A nanobody against a bacterial flavodoxin

The target is a bacterial flavodoxin, a small electron-carrying protein. Its site lies mainly on two helices, one in each end region of the chain, and mixes small nonpolar side chains with charged ones, mostly acidic. The binder is a nanobody of 124 residues, numbered sequentially along its chain. Nothing here comes from experiment: both the structures and the binding effects are computational predictions.

Target sequence: MMKTVIVYGSTTGNCQKAAEAIAEAIGGADLQEVSGVDFSTLDHDLIILGSSTWGVGDLQDDWEGKISELEDADFGDKKIALFGTGDQYGYSSSFVDAIGKIYNALKNKDNVVGRVDVEGFSFDSSEAVVDGKFVGLPLDYDNDEAKAEEDIASWVEKLKG

Starting nanobody: QVQLQESGGGLVQPGGSLRLSCAASGRGAVLLLAGWFRQAPGKGREFVASIGYTGDYTDYTDSVKGRFTISRDNAKNTMYLQMNNLKPEDTATYYCARLRATRYGLLEEDADHWGQGTQVTVSS

Predicted complex (target, then binder):
């Protein structure tokens, strides 16, 4: 079993719900709110980073306070997976942009795993799409919670192997 | 809304085996964390075993370790409990449950959906 930490930032609770659901699916992950995290002390094999998207494409507030610390973090050869919550219909031009902002802050983007095909989502644009794929898992709890949990299940299977 | 349906209970002699199944259907049938509880007459529901979606995480109450094996077939949305070397004290109604734990707690209150139960009776 890969030792896993999930670091999340959530304002409305959807990203916390998503983080908890991912932890349930893995069945042993540590959960940490981003506001209290020290990236330099994480001793896990897989680091999962998640944020809600606020306003027009903005990072969640606690993440904004930590993004420079993330930019300075060196995760070595650890695997990194990203997720984010958003509203694909209500914010279709900035859908899950926070995933993209976290990705861009990472020193070693080659460590990122768990990219997701854009099929199955209805949106106009997203900073999270790089080279035709999401760099992490988009989750739309506001519009379809059951699909979000199905996507989590499929995603964690991909992370396992 | 998710529905959980147990099957496979019955009457068995001490030392025998049974395999319980829990089929999930409906909206929300993908169970990210799931498990089995049991209830003997006059007692509360007690945790038996749990399994994460990938199957890599499993947990068991001490009294069943080495005798019971939890597994799942995600293509069928079905969870299983293989019960070997059954003892009279295993006699209970067995319930499958969808677990929604925010911490590692394996208590009745960690479940948000239950099946109807299946009776397992171990008697000579």
């Amino acid at each position: 079993m890969m030792k896993t930490v999930i670091v999340y930032g959530s304002t409305t609770g959807n990203c916390q719900k998503a983080a908890e659901a991912i932890a349930e699916a893995i069945g042993g992950a540590d959960l940490q709110e981003v506001s209290g995290v020290d990236f330099s002390t994480l001793d896990h094999d897989l680091i999962i980073l998640g944020s809600s998207t606020w306003g027009v494409g903005d990072l969640q507030d606690d993440w904004e306070g930590k993004i420079s610390e993330l930019e300075d973090a060196d995760f070595g050869d650890k695997k990194i997976a990203l997720f984010g919550t958003g509203d694909q219909y209500g914010y279709s031009s900035s859908f899950v942009d926070a995933i993209g902002k976290i990705y861009n802050a990472l020193k070693n983007k080659d460590n990122v795993v768990g990219r997701v095909d854009v099929e199955g989502f209805s949106f106009d644009s997203s900073e999270a799409v790089v080279d035709g794929k999401f760099v992490g898992l988009p989750l739309d709890y506001d519009n379809d919670e059951a699909k979000a949990e199905e996507d989590i299940a499929s995603w964690v299977e991909k992370l396992k192997g | 809304q998710v529905q959980l349906q147990e099957s496979g209970g019955g009457l068995v002699q001490p030392g025998g085996s049974l395999r319980l199944s829990c089929a999930a259907s409906g909206r929300g049938a993908v169970l990210l964390l799931a498990g089995w509880f049991r209830q003997a007459p006059g007692k509360g529901r007690e945790f038996v075993a749990s399994i994460g979606y990938t199957g890599d995480y499993t947990d068991y109450t001490d009294s069943v370790k080495g005798r019971f094996t939890i597994s799942r077939d995600n293509a069928k949305n079905t969870m299983y409990l293989q019960m070997n070397n059954l003892k009279p004290e295993d006699t209970a109604t067995y319930y499958c449950a969808r677990l929604r734990a925010t911490r590692y707690g394996l208590l009745e209150e960690d479940a948000d959906h239950w099946g109807q139960g299946t009776q397992v009776t171990v008697s000579s």

The target's helices contribute residues from Glu20 to Ile26 and from Ala146 to Lys160. In the starting model, the nanobody's CDR1 loop lays Leu32 across both, CDR2 brings Tyr53 and Thr54 to Ala25 and Lys160, and CDR3 pairs Arg100 with Glu24 and Glu149. Each trial is compared with the parent sequence, the best design so far.

Trial 1 combines L33Y in CDR1 with T102S in CDR3. In this variant, predicted recognition of the target is much poorer. The parent's Leu33 packs against target Glu24, while its Thr102 only grazes target Glu20 and Leu31. The variant cannot be placed reliably, so its contacts are unknown. A bulky ring may crowd Glu24, but the pair cannot tell us which substitution is responsible.

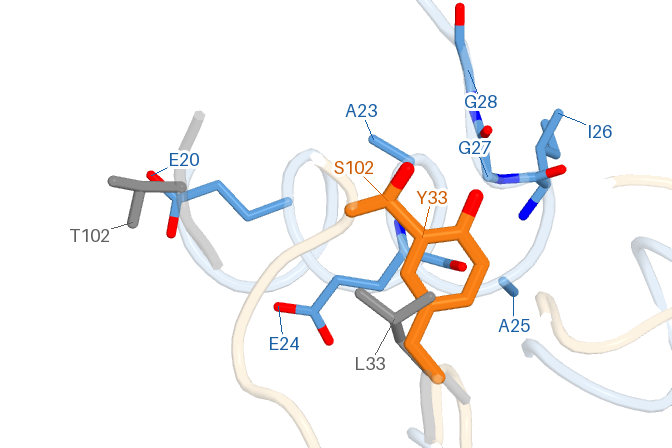
L33Y and T102S are laid onto the parent's pose near target Glu20, Glu24 and Gly27, with old side chains gray, new ones orange and target residues blue. Here and below, any dashes link polar atoms that lie close in one sampled model; the text counts only contacts that most of the models share.

Trial 2 makes L32Y in CDR1. Computed binding by this variant trails that of the parent sequence. Leu32 bridges the target's helices, contacting Ala21 and Ala25 on one and Glu149, Ile152 and Ala153 on the other. Alanines leave a shallow nonpolar surface that a leucine can cover. Tyrosine yields no dependable model of the complex, perhaps because its long, flat side chain has the wrong shape for that space.

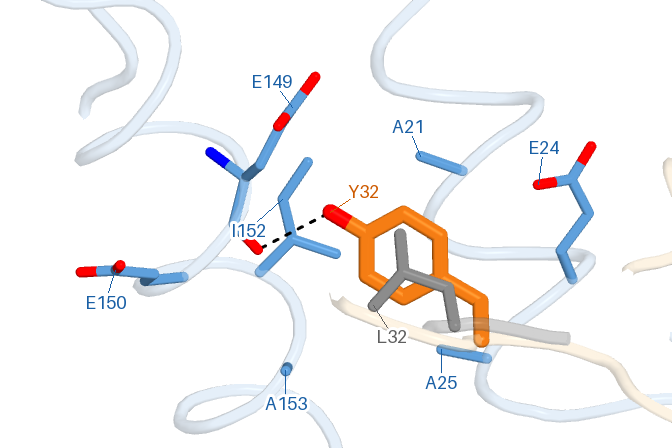
L32Y is shown with target Ala21, Ala25, Glu149, Ile152 and Ala153.

Trial 3 tests L33V in CDR1. For binding to the target, this substitution is predicted to be strongly detrimental. Leu33 rests on target Glu24, a reminder that even a charged residue has a hydrocarbon stem to pack against. Valine is shorter and branches nearer the backbone, so it may cover that stem less well, though the variant's placement is too uncertain to check.

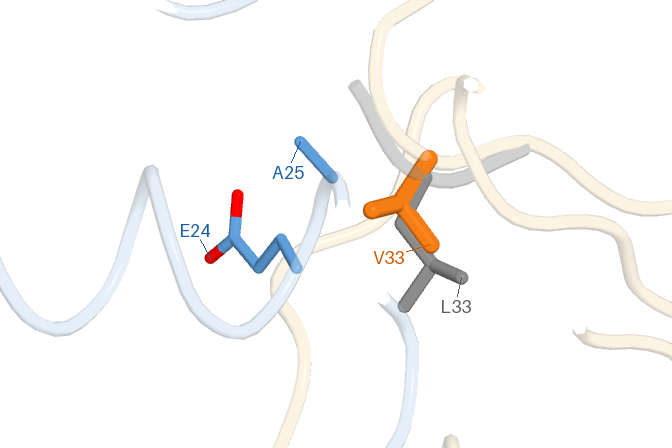
L33V is overlaid on the parent's pose beside target Glu24 and Ala25.

Trial 4 makes L32I in CDR1. Introduced into this binder, it is a large setback for predicted binding. Leucine's packing between the target's helices gives way to a complex with no settled arrangement. Isoleucine has the same atoms as leucine but branches one carbon earlier. Taken with the tyrosine result, this suggests that position 32 depends on shape as well as hydrophobicity.

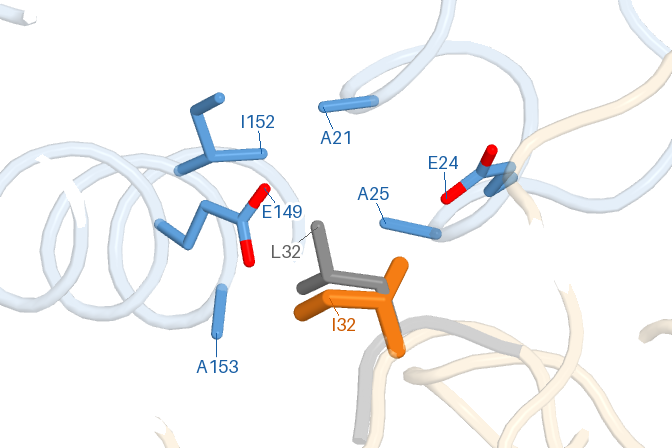
L32I is laid onto the parent's pose among target Ala21, Ala25, Ile152 and Ala153.

Trial 5 tests T102M in CDR3. Modelled recognition of the target is far poorer in this variant. Thr102 makes only glancing contact with target Glu20 and Leu31, and the methionine version finds no reliable position on the target. Such light contacts do not explain so large a loss. Threonine may help to shape the loop.

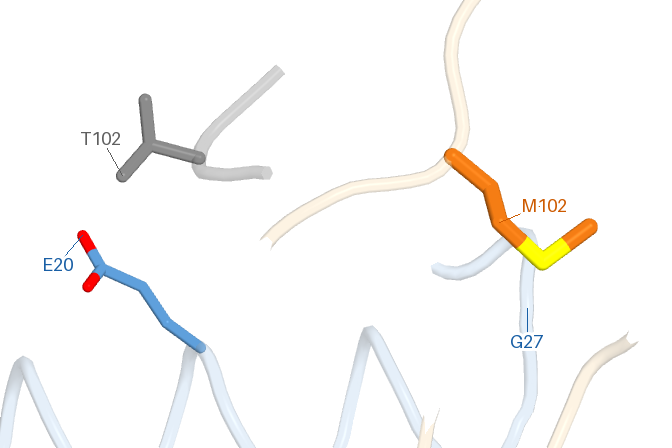
T102M is superimposed on the parent's pose near target Glu20 and Gly27.

Trial 6 combines V30I in CDR1 with G52S in CDR2. Predicted binding by this variant surpasses that of the parent sequence. Val30 packs on target Glu150, and the longer Ile30 also reaches Glu149 and Ala153. Gly52 merely brushes target Glu24 and Ala25, whereas Ser52 hydrogen-bonds to the backbone of Ile26. Elsewhere, the binder's Leu32 loses contact with target Ile152. Either substitution could supply the gain, and both pass into the new parent sequence.

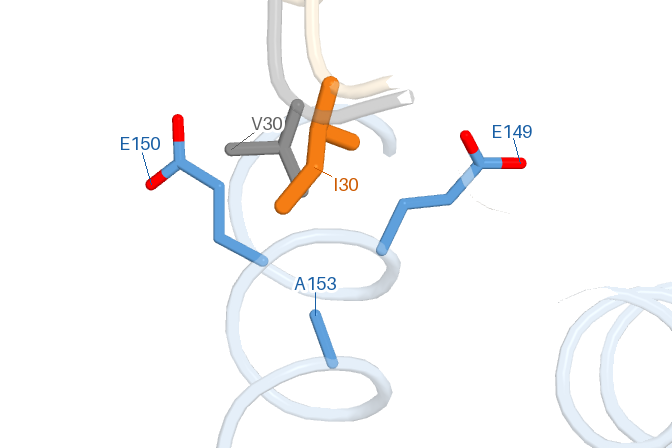
V30I is shown against target Glu149, Glu150 and Ala153.

Trial 7 makes G28I in CDR1. For computed binding to the target, it is detrimental. The binder's Gly28 scarcely meets target Ala146, while isoleucine packs on it, and the binder's Thr102 gains packing on target Leu31. Added contact therefore does not account for the result. Glycine permits backbone angles that isoleucine resists, and the loop may need that freedom.

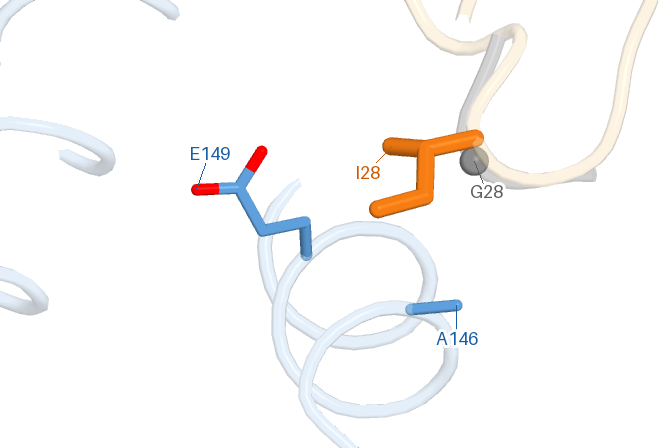
G28I is shown beside target Ala146 and Glu149.

Trial 8 tests R100F in CDR3. It is a major setback for predicted binding. Arg100 packs on target Glu24 and forms salt bridges with Glu24 and Glu149, tying the nanobody to both helices. Phenylalanine offers bulk without charge, and no trustworthy complex emerges. The likely cause is that these neighboring carboxylates lose their positive partner.

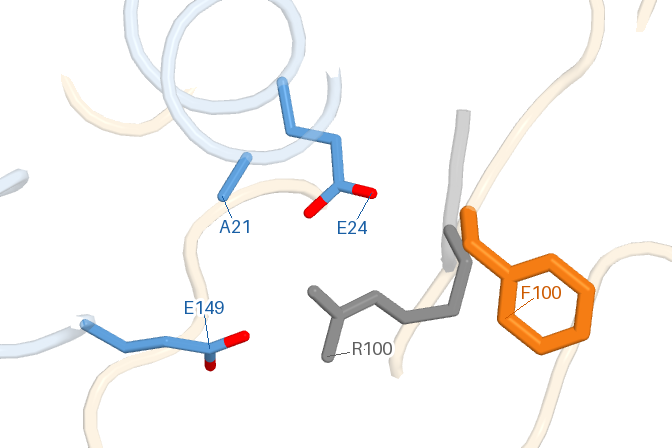
R100F is laid onto the parent's pose near target Ala21, Glu24 and Glu149.

Trial 9 makes L99R in CDR3. In this variant, recognition of the target is expected to be much poorer. Leu99 lies at the very edge of contact with target Glu24. Arginine might seem a natural partner for a glutamate, yet the variant has no well-defined binding position. Residue 99 may serve mainly as nonpolar support for the loop, a job that suits a charged side chain poorly.

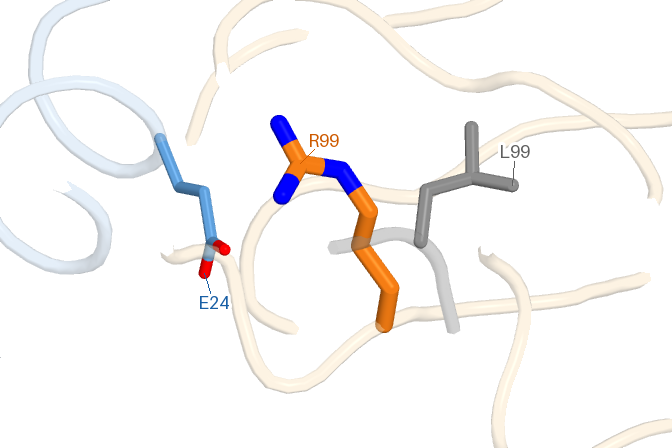
L99R is overlaid on the parent's pose near target Glu24.

Trial 10 tests L99I at the same position. Modelled binding by this variant exceeds that of the parent sequence. Isoleucine, like leucine, only skims target Glu24, so the contacts offer no explanation. A nonpolar side chain branched close to the backbone might steady CDR3, which would also fit the arginine result. Ile99 joins Ile30 and Ser52 in the parent sequence.

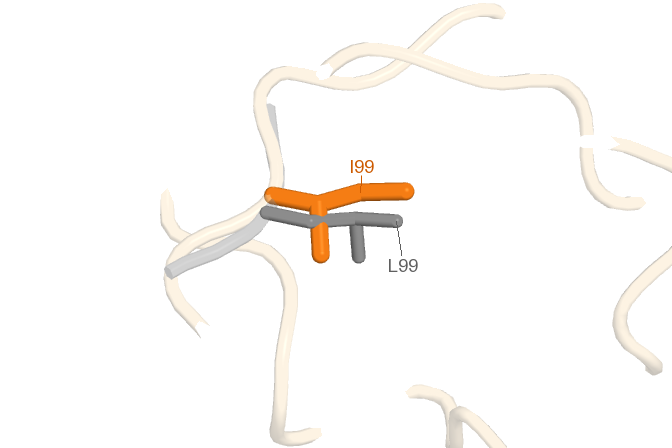
L99I is shown with no target residue close enough to be drawn.

Trial 11 makes Y53V in CDR2. For binding to the target, it is predicted to be highly detrimental. Tyr53 forms a backbone-to-backbone hydrogen bond with target Ala25 and packs on Ala25, Ala153 and Glu157. With valine, the docking becomes uncertain. Its backbone could in principle make the same bond, so the loss more probably reflects the missing ring, which spans the helices.

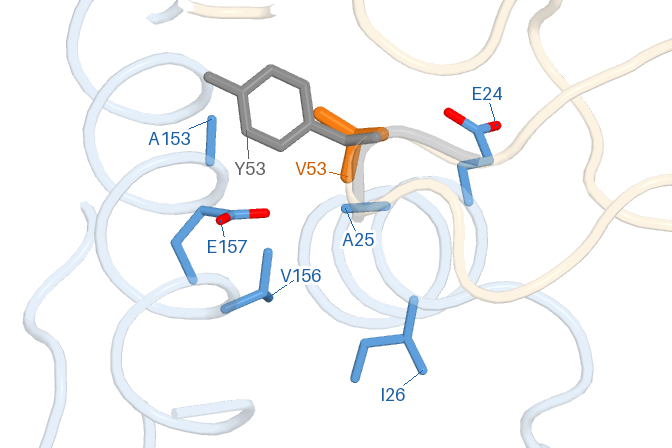
Y53V is laid onto the parent's pose near target Ala25, Ala153 and Glu157.

Trial 12 tests T54N in CDR2. Introduced here, it sets predicted binding back a long way. Thr54 hydrogen-bonds to the target backbone at Ile26 and packs on Val156 and Lys160, while its own backbone bonds to Ala25 and Lys160. Asn54 keeps the bonds made by its backbone and packs on Ile26, but loses the hydrogen bond to Ile26 and the packing on Val156 and Lys160. The binder's Arg100 also stops packing on target Glu24. Threonine's compact pairing of a hydroxyl and a methyl appears to suit this partly polar, partly nonpolar spot.

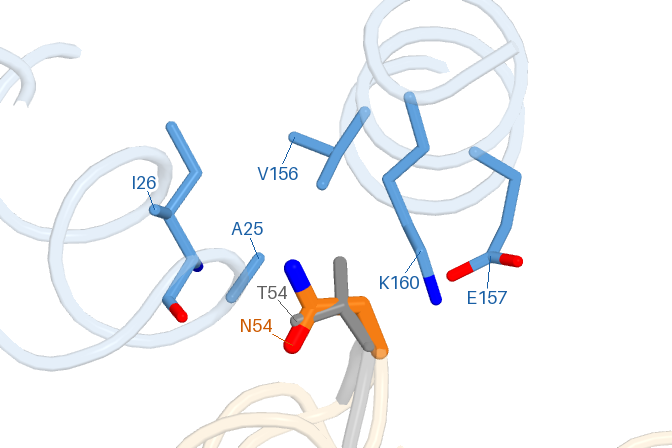
T54N is shown with target Ala25, Ile26, Val156 and Lys160.

Trial 13 makes S52W in CDR2. Computed recognition of the target is far poorer in this variant. Ser52 sits close enough to hydrogen-bond to the backbone of target Ile26, and the tryptophan version cannot be positioned with any certainty. Backbone cannot swing aside as a side chain can, so there is probably no room for so large a ring system.

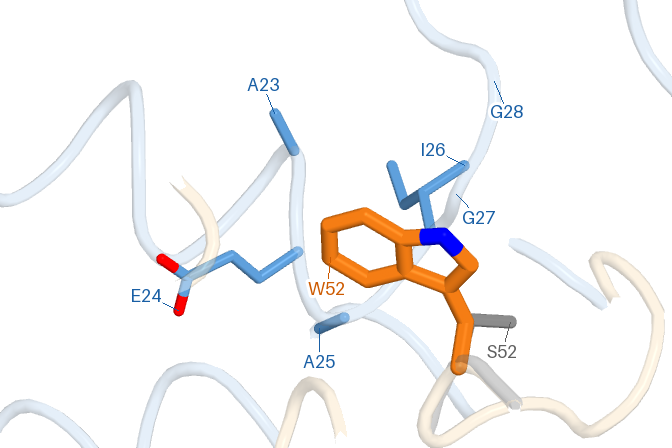
S52W is superimposed on the parent's pose beside target Ala25, Ile26 and Gly27.

Trial 14 tests S52P at the same position. Binding by this variant is predicted to surpass that of the parent sequence. Proline gives up serine's hydrogen bond and instead packs on target Ile26 and Gly27. The binder's Leu32 regains target Ile152, and its Asp56 gains a hydrogen bond to the backbone of target Met1 while losing its packing on Lys160. A compact fit seems to matter more here than the hydroxyl, and proline may also stiffen CDR2. Pro52 replaces Ser52 in the parent sequence.

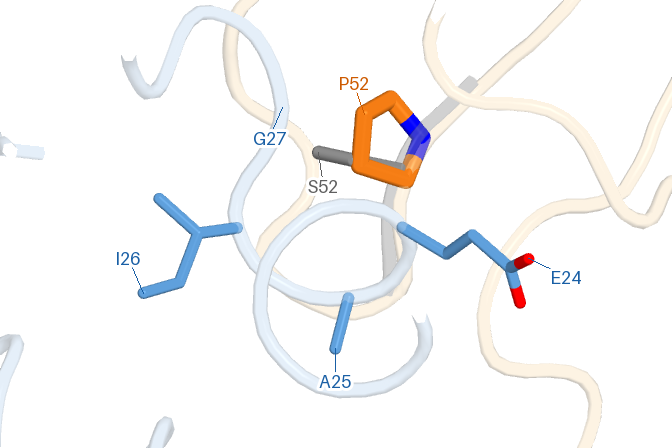
S52P is shown against target Ala25, Ile26 and Gly27.

Trial 15 combines L33E in CDR1 with T54F in CDR2. For modelled binding, the pair is severely detrimental. In the parent, Leu33 packs on target Glu24, and Thr54 hydrogen-bonds to the target backbone at Ala25 and Ile26 and packs on Val156 and Lys160. The variant gives no credible complex. Glu33 would put like charges together, and Phe54 would trade a hydroxyl for a bulky ring, but their effects cannot be separated.

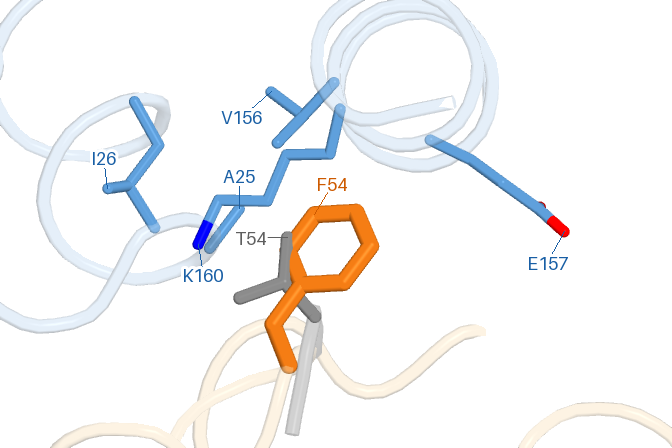
T54F is shown with target Ala25, Ile26, Val156 and Lys160.

Trial 16 combines L33V in CDR1 with D56E in CDR2. Together they are a setback for predicted binding. Val33 still packs on target Glu24. Glu56 keeps aspartate's packing and backbone hydrogen bond with target Met1 but loses the salt bridge to Lys160. Elsewhere, the binder's Thr102 gains packing on Glu24, while Leu32 loses Ile152, Thr54 loses Val156, and Ala101 loses its backbone hydrogen bond to Glu24. Valine can evidently reach its partner, though perhaps with a poorer overall fit. Since L33V alone was unfavorable in an earlier parent, the loss cannot be assigned to D56E.

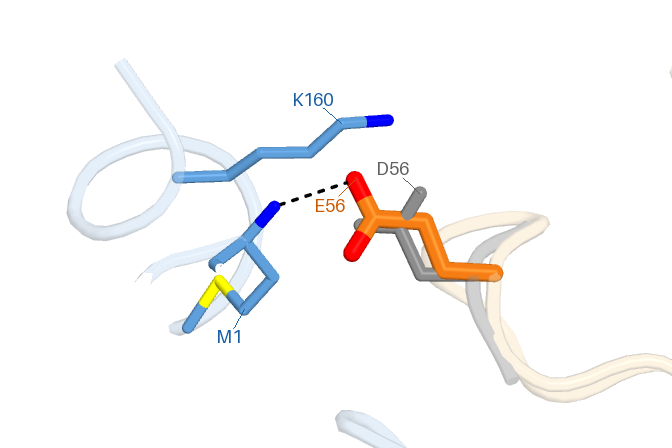
D56E is shown with target Met1 and Lys160.

Trial 17 makes L33H in CDR1. In this variant, predicted recognition of the target is much poorer. Leucine's packing on target Glu24 is replaced by no dependable arrangement. Histidine can hydrogen-bond to a glutamate, but every variant that replaces Leu33 fares worse, suggesting that leucine's nonpolar shape is the better match.

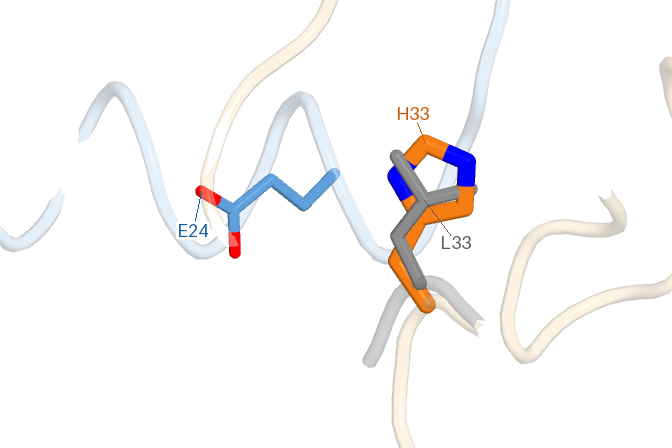
L33H is laid onto the parent's pose beside target Glu24.

The best design overall is the variant from trial 14, which differs from the start by V30I, G52P and L99I. Its predicted binding is far better than that of the starting nanobody, and its interface is modelled with confidence.

Final nanobody: QVQLQESGGGLVQPGGSLRLSCAASGRGAILLLAGWFRQAPGKGREFVASIPYTGDYTDYTDSVKGRFTISRDNAKNTMYLQMNNLKPEDTATYYCARIRATRYGLLEEDADHWGQGTQVTVSS

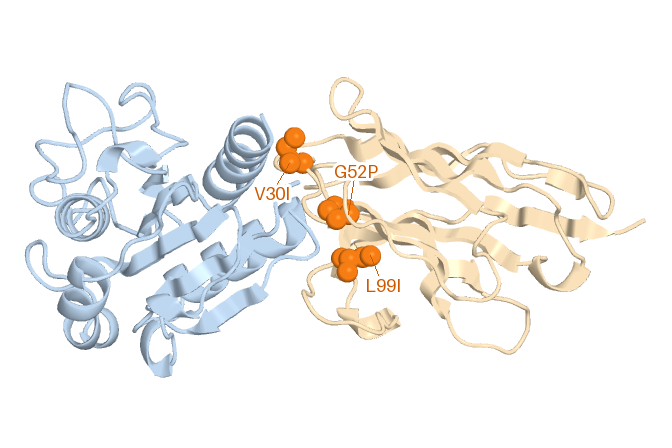
The whole final complex is shown with the target pale blue, the binder pale orange and the side chains that differ from the start as orange spheres.

For this flavodoxin, the predictions favor a binder that spans both helices. Leucine at binder position 32 covers the patch formed by target Ala21, Ala25, Ile152 and Ala153, and leucine at 33 rests on target Glu24. The binder's Tyr53 lies across target Ala25, Ala153 and Glu157, while its Thr54 bonds to the target backbone and packs on Val156 and Lys160. Charges are matched by the binder's Arg100 at target Glu24 and Glu149 and by its Asp56 at Lys160.

Around that core, the models favor compact proline at binder position 52 against target Ile26 and Gly27, isoleucine at 99, and the original glycine at 28 and threonine at 102. Isoleucine at 30, on target Glu150, is compatible, though never tested alone. The predictions argue against a large ring at 52, a charge at 99, and removing the charge at 100 or the ring at 53. They also discourage even modest changes at 32, 33 and 54, where the exact side-chain shape appears to count.